Student: The target is a PaaI family thioesterase from Intestinimonas.

Its sequence is: MDSCSKPIPIPEGLLLCHDPFALYNHIKITALFDDGSATGELTIRPDSLNPYGIVHGGCLTTLADTVGGWGVYAATKRPCVTASYTLNFLRPAKGNCDQKIFCRAVPEKIGNKLCVYRLIITNESGTELSTGLFTFFLVETPISNPVSIPSEHA

The starting minibinder is: QFSQKEIDAIMSFITDALKHDGYTVDKKELEEVIKSAGGDYEKLYKALRDMFKKKGQESPSLQFILNF

Co-folded model of the target and the binder:
Amino acid sequence: MDSCSKPIPIPEGLLLCHDPFALYNHIKITALFDDGSATGELTIRPDSLNPYGIVHGGCLTTLADTVGGWGVYAATKRPCVTASYTLNFLRPAKGNCDQKIFCRAVPEKIGNKLCVYRLIITNESGTELSTGLFTFFLVETPISNPVSIPSEHA
Amino acid sequence: QFSQKEIDAIMSFITDALKHDGYTVDKKELEEVIKSAGGDYEKLYKALRDMFKKKGQESPSLQFILNF
Repeated sequence: MDSCSKPIPIPEGLLLCHDPFALYNHIKITALFDDGSATGELTIRPDSLNPYGIVHGGCLTTLADTVGGWGVYAATKRPCVTASYTLNFLRPAKGNCDQKIFCRAVPEKIGNKLCVYRLIITNESGTELSTGLFTFFLVETPISNPVSIPSEHA
Repeated sequence: QFSQKEIDAIMSFITDALKHDGYTVDKKELEEVIKSAGGDYEKLYKALRDMFKKKGQESPSLQFILNF
């Protein structure tokens, strides 16, 4: 049985402002859905590449981790940390700069404390380059002291 | 400047996070802050963060979005 997921309107440029590592890797979140699925992309740049001219596995892992984490937010409205993952690099991601690598995160389990997501990374032709599973731990909302805005020193 | 579509998405995303946690916000005030950023998402992020930190906002969803 298939259910229709609905896209959540997103302010694309706002989602990663607190995630400079994702921005450093040229990642964007492109869609969030109310069923907890998410999509994103990485634009290939010279600093994305390993010494052989292939997109670095670390960049692909960051893409999957970032998209998966926002999937968890879409499903739960809660922050998470990555507990564990496996990602299999099945085909090389050719290092053609300015081309894009796409990621889709699909929830396998949305639990009270843990979420399990399937991650699929494809090239522009739709060829599967990498697949894996990520386990995210839902973070208890910490009681944080409000950061005082520096007062003027008169 | 943000387009009207972008303004609506920002408004919806912020208000939905607040609503999830049982909070509201003055939408006129929020819209003014969004427009003050002039289409620059980094300025927007900082302005929203400052606004809600000053208000002592404790919505966990919003705290995640704006990292405060």

Tutor: Every structure and every verdict on binding here is a computed prediction, with nothing measured.

Student: What does p.Ile65Tyr do to the binder?

Tutor: It is predicted to impair binding severely. Ile65, in the binder's fourth helix, rests against the target's Tyr73, and with tyrosine there the binder has no reliable placement. The larger ring may not fit where a compact aliphatic side chain does. The starting design remains the running best.

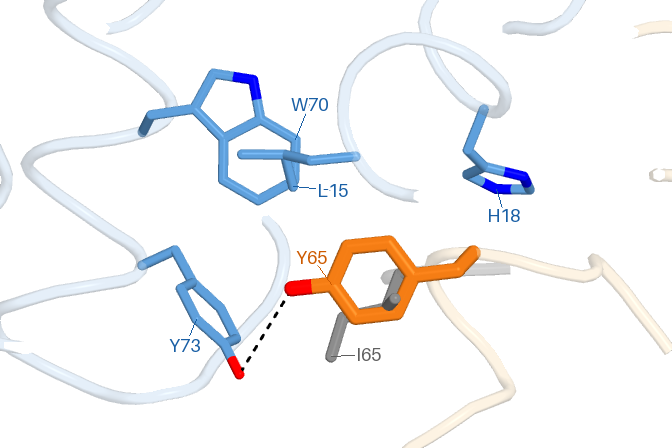
The p.Ile65Tyr edit, with the old side chain gray, the new one orange, and target Leu15, His18, Trp70 and Tyr73 blue. Only one of the repeated predictions is pictured each time, with dashes for its possible hydrogen bonds; a bond that most other predictions lack is treated as absent in the text.

Student: What about p.Leu44Ile with p.Tyr45Lys?

Tutor: This mutant scores far below the running best. In the binder's third helix, Leu44 only grazes target Leu14, while Tyr45 lies against target Leu14, Cys17 and His18. No convincing complex forms after the edits. Trading a broad ring for a flexible, charged chain is the likelier cause, but the two edits cannot be separated.

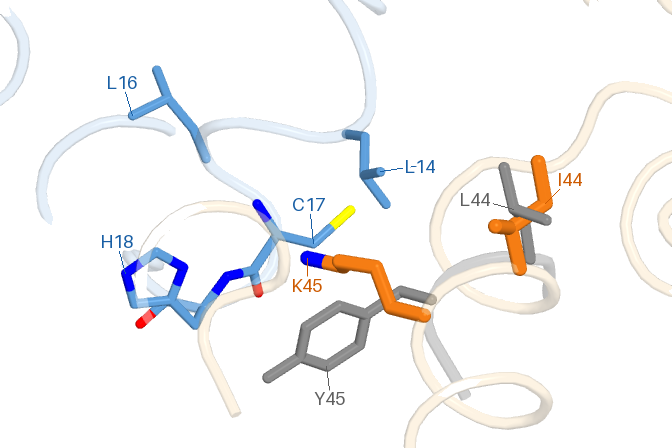
The p.Leu44Ile and p.Tyr45Lys edits, overlaid on the earlier pose near target Leu14, Cys17 and His18.

Student: And p.Ser61Tyr?

Tutor: It is expected to hurt badly. Ser61, in the binder's fourth helix, hydrogen-bonds to the backbone of target Lys77, whereas the mutant finds no dependable position. A residue so close to the target's main chain probably has little room for a ring.

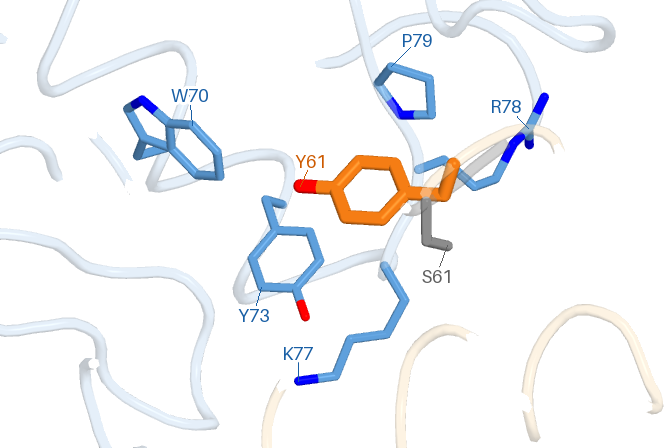
The p.Ser61Tyr edit beside target Trp70, Tyr73, Lys77 and Pro79.

Student: How do p.Lys53Ile and p.Asn67Gly fare together?

Tutor: They are predicted to improve binding, and this mutant becomes the running best. Binder position 53, in the third helix, has no lasting target contact as either residue. In the binder's tail, Asn67 presses on target His18, which glycine only brushes. Meanwhile, binder Gln63 gains packing against target Pro142 and Ile143, plus a hydrogen bond to the latter's backbone. Glycine's flexibility might let the neighbouring helix settle differently, though neither edit can be credited alone.

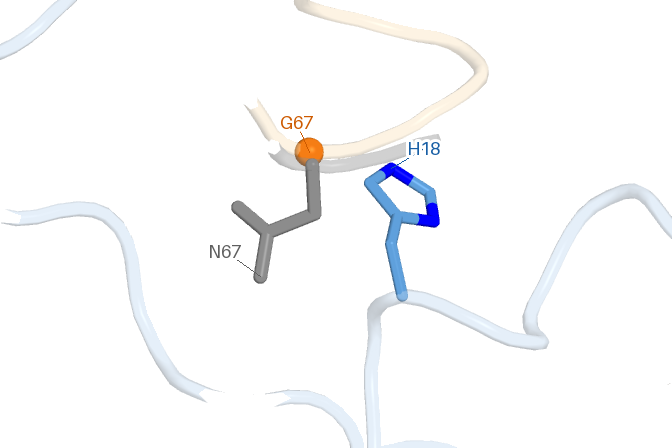
The p.Asn67Gly edit next to target His18.

Student: What happens with p.Glu6Ala and p.Asp16Asn?

Tutor: Binding is predicted to be greatly impaired. Neither Glu6 nor Asp16, both in the binder's first helix, touches the target consistently, yet the mutant cannot be placed with confidence. Both edits remove a negative charge, but the contacts do not explain the result.

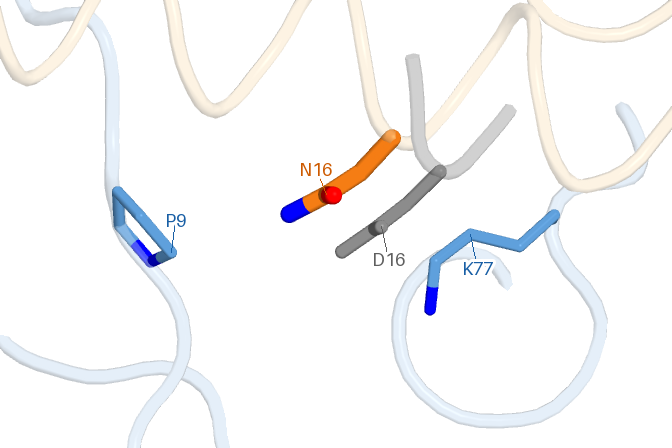
The p.Asp16Asn edit with target Pro9 and Lys77.

Student: What does p.Tyr45His do?

Tutor: It scores about level with the running best and is not kept. Histidine meets the same target residues as tyrosine, Leu14, Cys17 and His18, suggesting that a smaller flat ring can cover this patch. Elsewhere, binder Leu66 picks up target Leu14, and binder Gln63 loses its hydrogen bond to target Ile143.

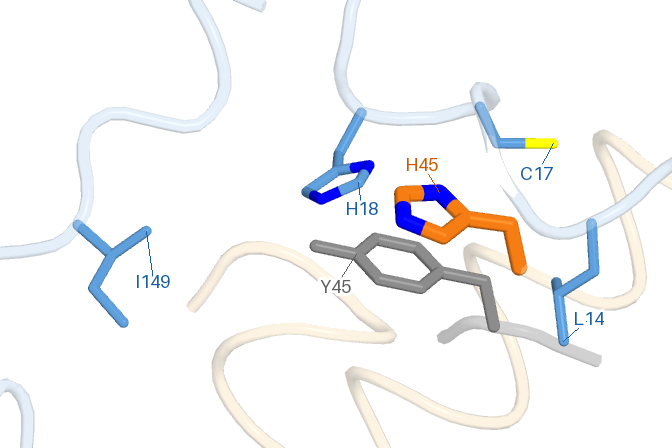
The p.Tyr45His edit among target Leu14, Cys17, His18 and Ile149.

Student: And p.Phe64His?

Tutor: That edit is expected to hurt a great deal. Phe64, in the binder's fourth helix, nestles against target Trp70, Tyr73 and Pro79, while its backbone hydrogen-bonds to target His18. With histidine, no clear binding mode emerges. This cluster of rings probably suits a nonpolar phenyl group much better than a smaller, polar imidazole.

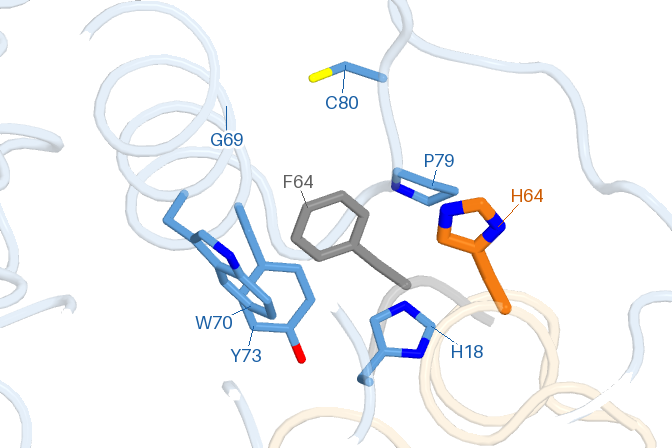
The p.Phe64His edit with target His18, Trp70, Tyr73 and Pro79.

Student: How does p.Ala9Trp fare?

Tutor: It scores far below the running best. Ala9, in the binder's first helix, sits against the target's Pro9, and tryptophan leaves the binder's position uncertain. Its wide, rigid indole may be hard to accommodate beside that target loop.

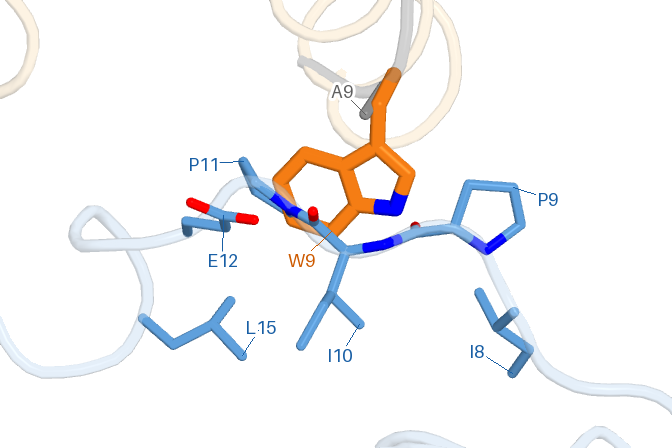
The p.Ala9Trp edit, overlaid on the earlier pose near target Pro9, Ile10 and Pro11.

Student: What about p.Phe13Ser?

Tutor: This is predicted to impair binding sharply. From the binder's first helix, Phe13 reaches target Ile8, Pro11, Leu15, Leu32, Trp70 and Tyr73. The serine mutant has no trustworthy fit, presumably because a short, polar side chain cannot cover that hydrophobic surface.

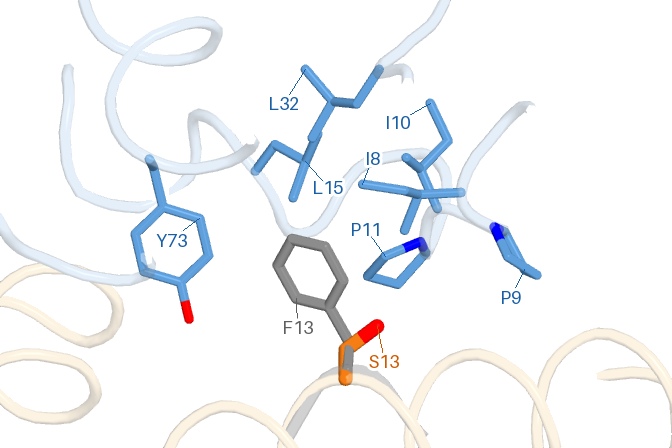
The p.Phe13Ser edit, overlaid on the earlier pose near target Ile8, Pro11, Leu15, Leu32 and Tyr73.

Student: And p.Ala9Met?

Tutor: It is expected to help, and it joins the running best. Where alanine meets only the target's Pro9, methionine lies along target Pro9, Ile10 and Pro11. Its slim, flexible, nonpolar chain can plausibly follow the loop in a way that tryptophan cannot. The predicted gain comes even though binder Phe13 loses touch with target Leu32, Trp70 and Tyr73.

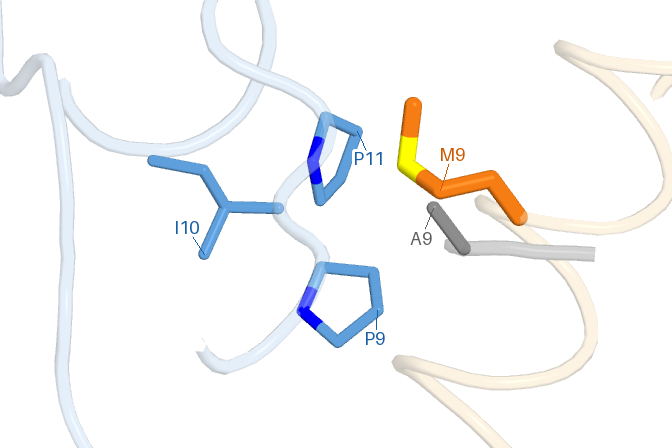
The p.Ala9Met edit alongside target Pro9, Ile10 and Pro11.

Student: What comes of p.Ala17Leu?

Tutor: The mutant scores far below the running best. Ala17, in the binder's first helix, just skims target Tyr73, and with leucine no credible complex is found. A faint contact need not mean spare room: the bulkier side chain may crowd the target or the binder's own helices.

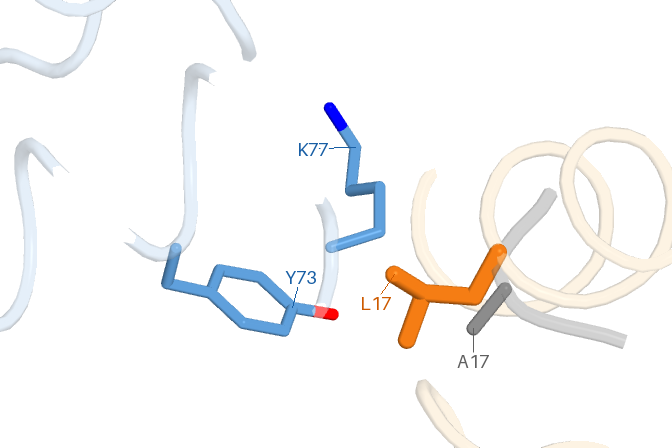
The p.Ala17Leu edit near target Tyr73 and Lys77.

Student: How about p.Phe64Val?

Tutor: Valine is predicted to impair binding heavily. Phenylalanine's packing against target Trp70, Tyr73 and Pro79 gives way to an unresolved arrangement. Valine is hydrophobic but probably too short to span those residues, and its branching close to the backbone is less favorable in a helix.

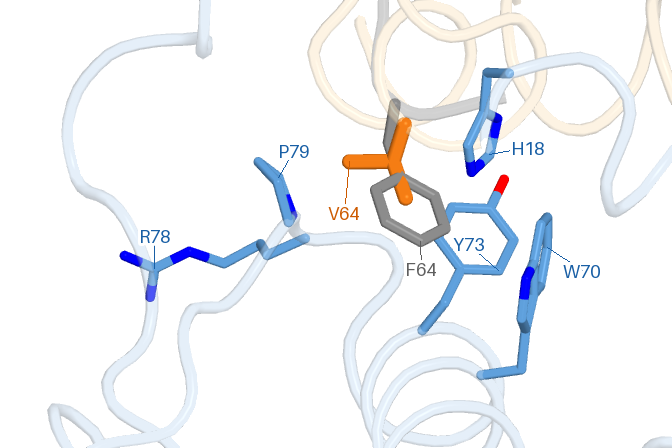
The p.Phe64Val edit, overlaid on the earlier pose near target His18, Trp70, Tyr73 and Pro79.

Student: What does p.Ser61Ala do?

Tutor: It scores above the running best and is carried forward. Serine here touches target Tyr73 and Lys77 and hydrogen-bonds to the latter's backbone. Alanine keeps both packing contacts without the bond. It favors helices and has no hydroxyl to pull away from water, which may outweigh that loss. Set beside the tyrosine mutant, this suggests that small size matters more here than hydrogen bonding.

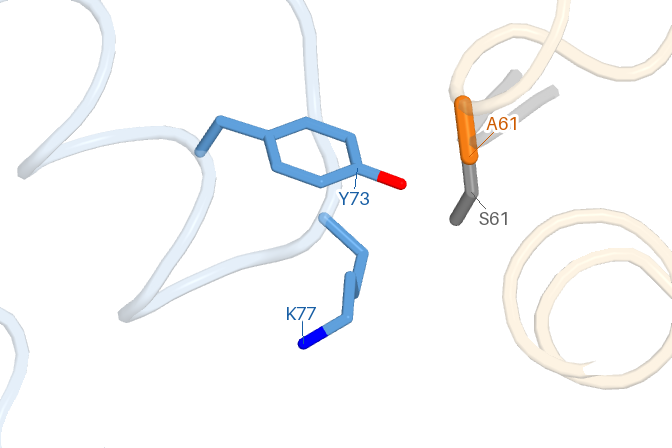
The p.Ser61Ala edit beside target Tyr73 and Lys77.

Student: And p.Phe64Tyr with p.Phe68Asn?

Tutor: The pair is expected to hurt severely. Binder Phe64 occupies the target's Trp70, Tyr73 and Pro79 patch, while Phe68, at the binder's tip, hardly meets target Ser144. The mutant has no reliable docking position. Burying tyrosine's hydroxyl could be costly, but the loss of the terminal ring may also contribute.

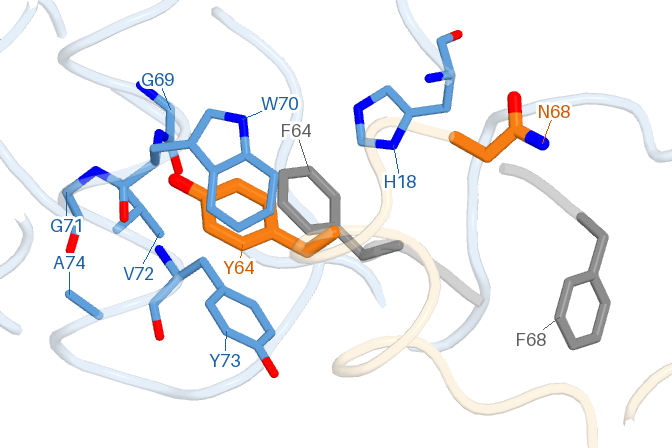
The p.Phe64Tyr and p.Phe68Asn edits, overlaid on the earlier pose near target His18, Trp70 and Tyr73.

Student: What about p.Lys46Asp with p.Ala61Asn?

Tutor: Together they score far below the running best. Lys46, in the binder's third helix, has no persistent target contact, whereas binder Ala61 fits against target Tyr73 and Lys77. After the edits, the binder's placement is unclear. Asparagine may be too large and polar for that spot, although the charge reversal at position 46 cannot be excluded as a cause.

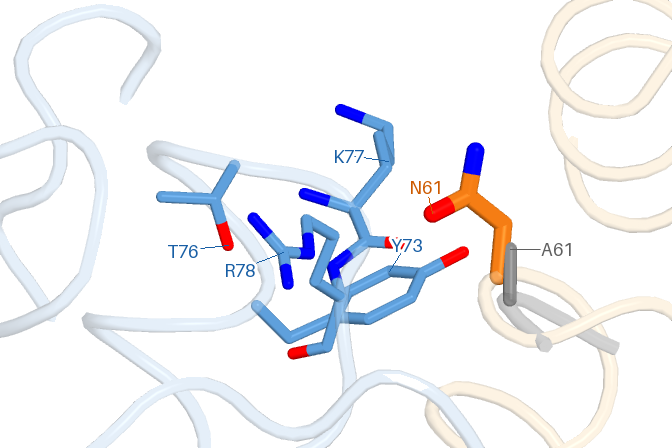
The p.Ala61Asn edit, overlaid on the earlier pose near target Tyr73, Thr76, Lys77 and Arg78.

Student: How does p.Phe64Val fare now that the binder carries Ala61?

Tutor: Again it is predicted to impair binding greatly. Phenylalanine still lies against target Trp70, Tyr73 and Pro79, and valine still yields no convincing complex. Alanine one helical turn away apparently cannot make up for the missing ring.

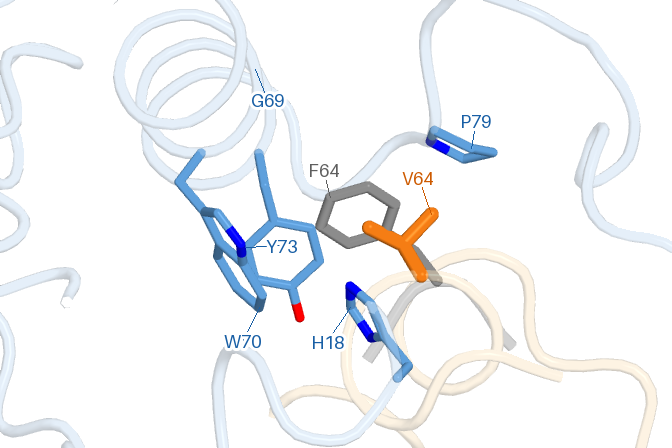
The p.Phe64Val edit, overlaid on the earlier pose near target Gly69, Trp70, Tyr73 and Pro79.

Student: And p.Pro60Val?

Tutor: It is expected to hurt badly. Pro60, in the binder's fourth helix, makes only glancing contact with target Pro79, Glu140 and Pro142, yet the valine mutant has no settled position. Such light contacts explain little. Proline's constrained backbone may help orient the helix that carries binder Ala61 and Phe64.

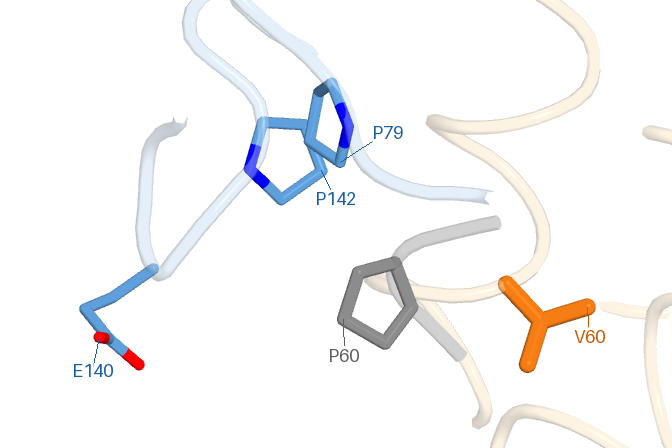
The p.Pro60Val edit, overlaid on the earlier pose near target Pro79, Glu140 and Pro142.

Student: What happens when p.Glu31Arg accompanies p.Phe64Val?

Tutor: That mutant scores far below the running best. Glu31, in the binder's second helix, has no regular partner on the target, and binder Phe64's contacts with target Trp70, Tyr73 and Pro79 are replaced by no dependable interface. Since valine alone gives a similarly large drop, this says little about arginine except that it offers no rescue.

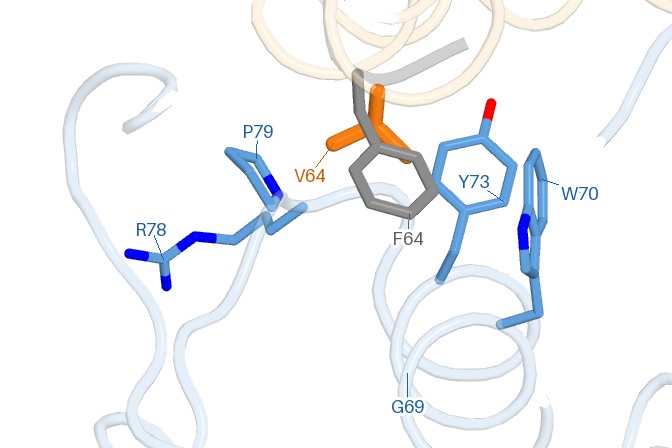
The p.Phe64Val edit, overlaid on the earlier pose near target Trp70, Tyr73, Arg78 and Pro79.

Student: How about p.Glu42Pro with p.Tyr45His?

Tutor: Predicted binding is essentially unchanged, so the running best stands. In the binder's third helix, position 42 grazes target Cys17 as either residue, and histidine preserves tyrosine's contacts with target Leu14, Cys17 and His18. Binder His20 gains a hydrogen bond to the backbone of target Thr76, with no evident net benefit.

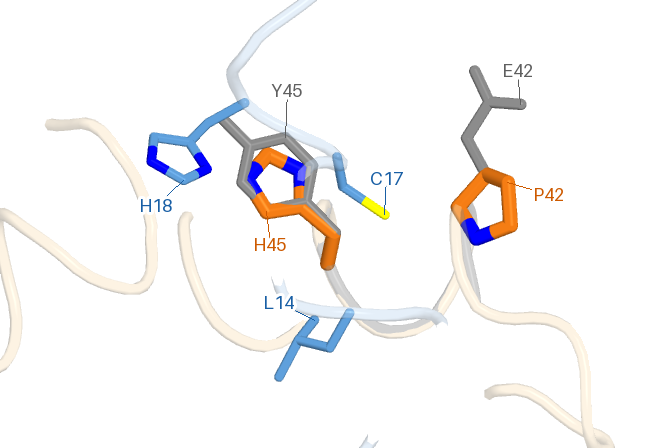
The p.Glu42Pro and p.Tyr45His edits with target Leu14, Cys17 and His18.

Student: Which design is best overall?

Tutor: The one carrying p.Ala9Met, p.Lys53Ile, p.Ser61Ala and p.Asn67Gly. It scores far above the starting design, and its interface is confidently predicted.

Its sequence is: QFSQKEIDMIMSFITDALKHDGYTVDKKELEEVIKSAGGDYEKLYKALRDMFIKKGQESPALQFILGF

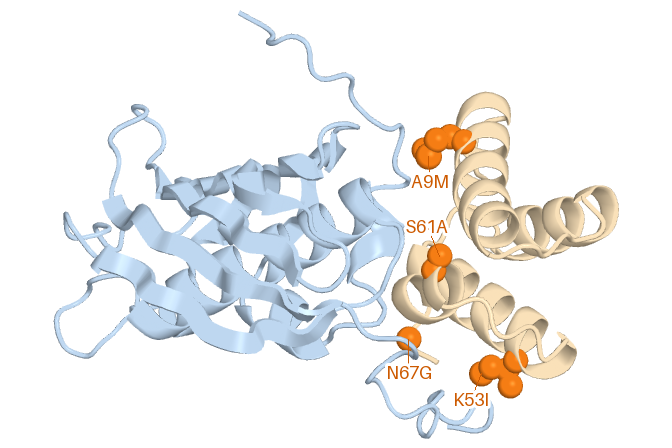
The whole final complex, with the target pale blue, the binder pale orange, and side chains that differ from the start as orange spheres.

Student: What does this target want from a binder?

Tutor: The predictions favor closely fitted, mostly nonpolar packing. On the binder's fourth helix, that means phenylalanine at 64 against target Trp70, Tyr73 and Pro79, isoleucine at 65 against target Tyr73, and a small alanine at 61 against target Tyr73 and Lys77. Binder Pro60 is worth keeping, and binder Gln63 adds contact with target Pro142.

On the first helix, they favor a flexible methionine at 9 along target Pro9 to Pro11, phenylalanine at 13 against target Pro11 and Leu15, and alanine at 17, with binder His20 resting on target Lys77. On the third, binder Tyr41 covers target Gly13 and Leu14, and position 45 accepts a ring, tyrosine or histidine, against target Leu14, Cys17 and His18. Binder Ile53 and Gly67 are supported only as a pair.

In the binder, the predictions argue against tryptophan at 9, serine at 13, leucine at 17, tyrosine at 61 or 65, replacing Phe64, and neutralizing Glu6 and Asp16 together.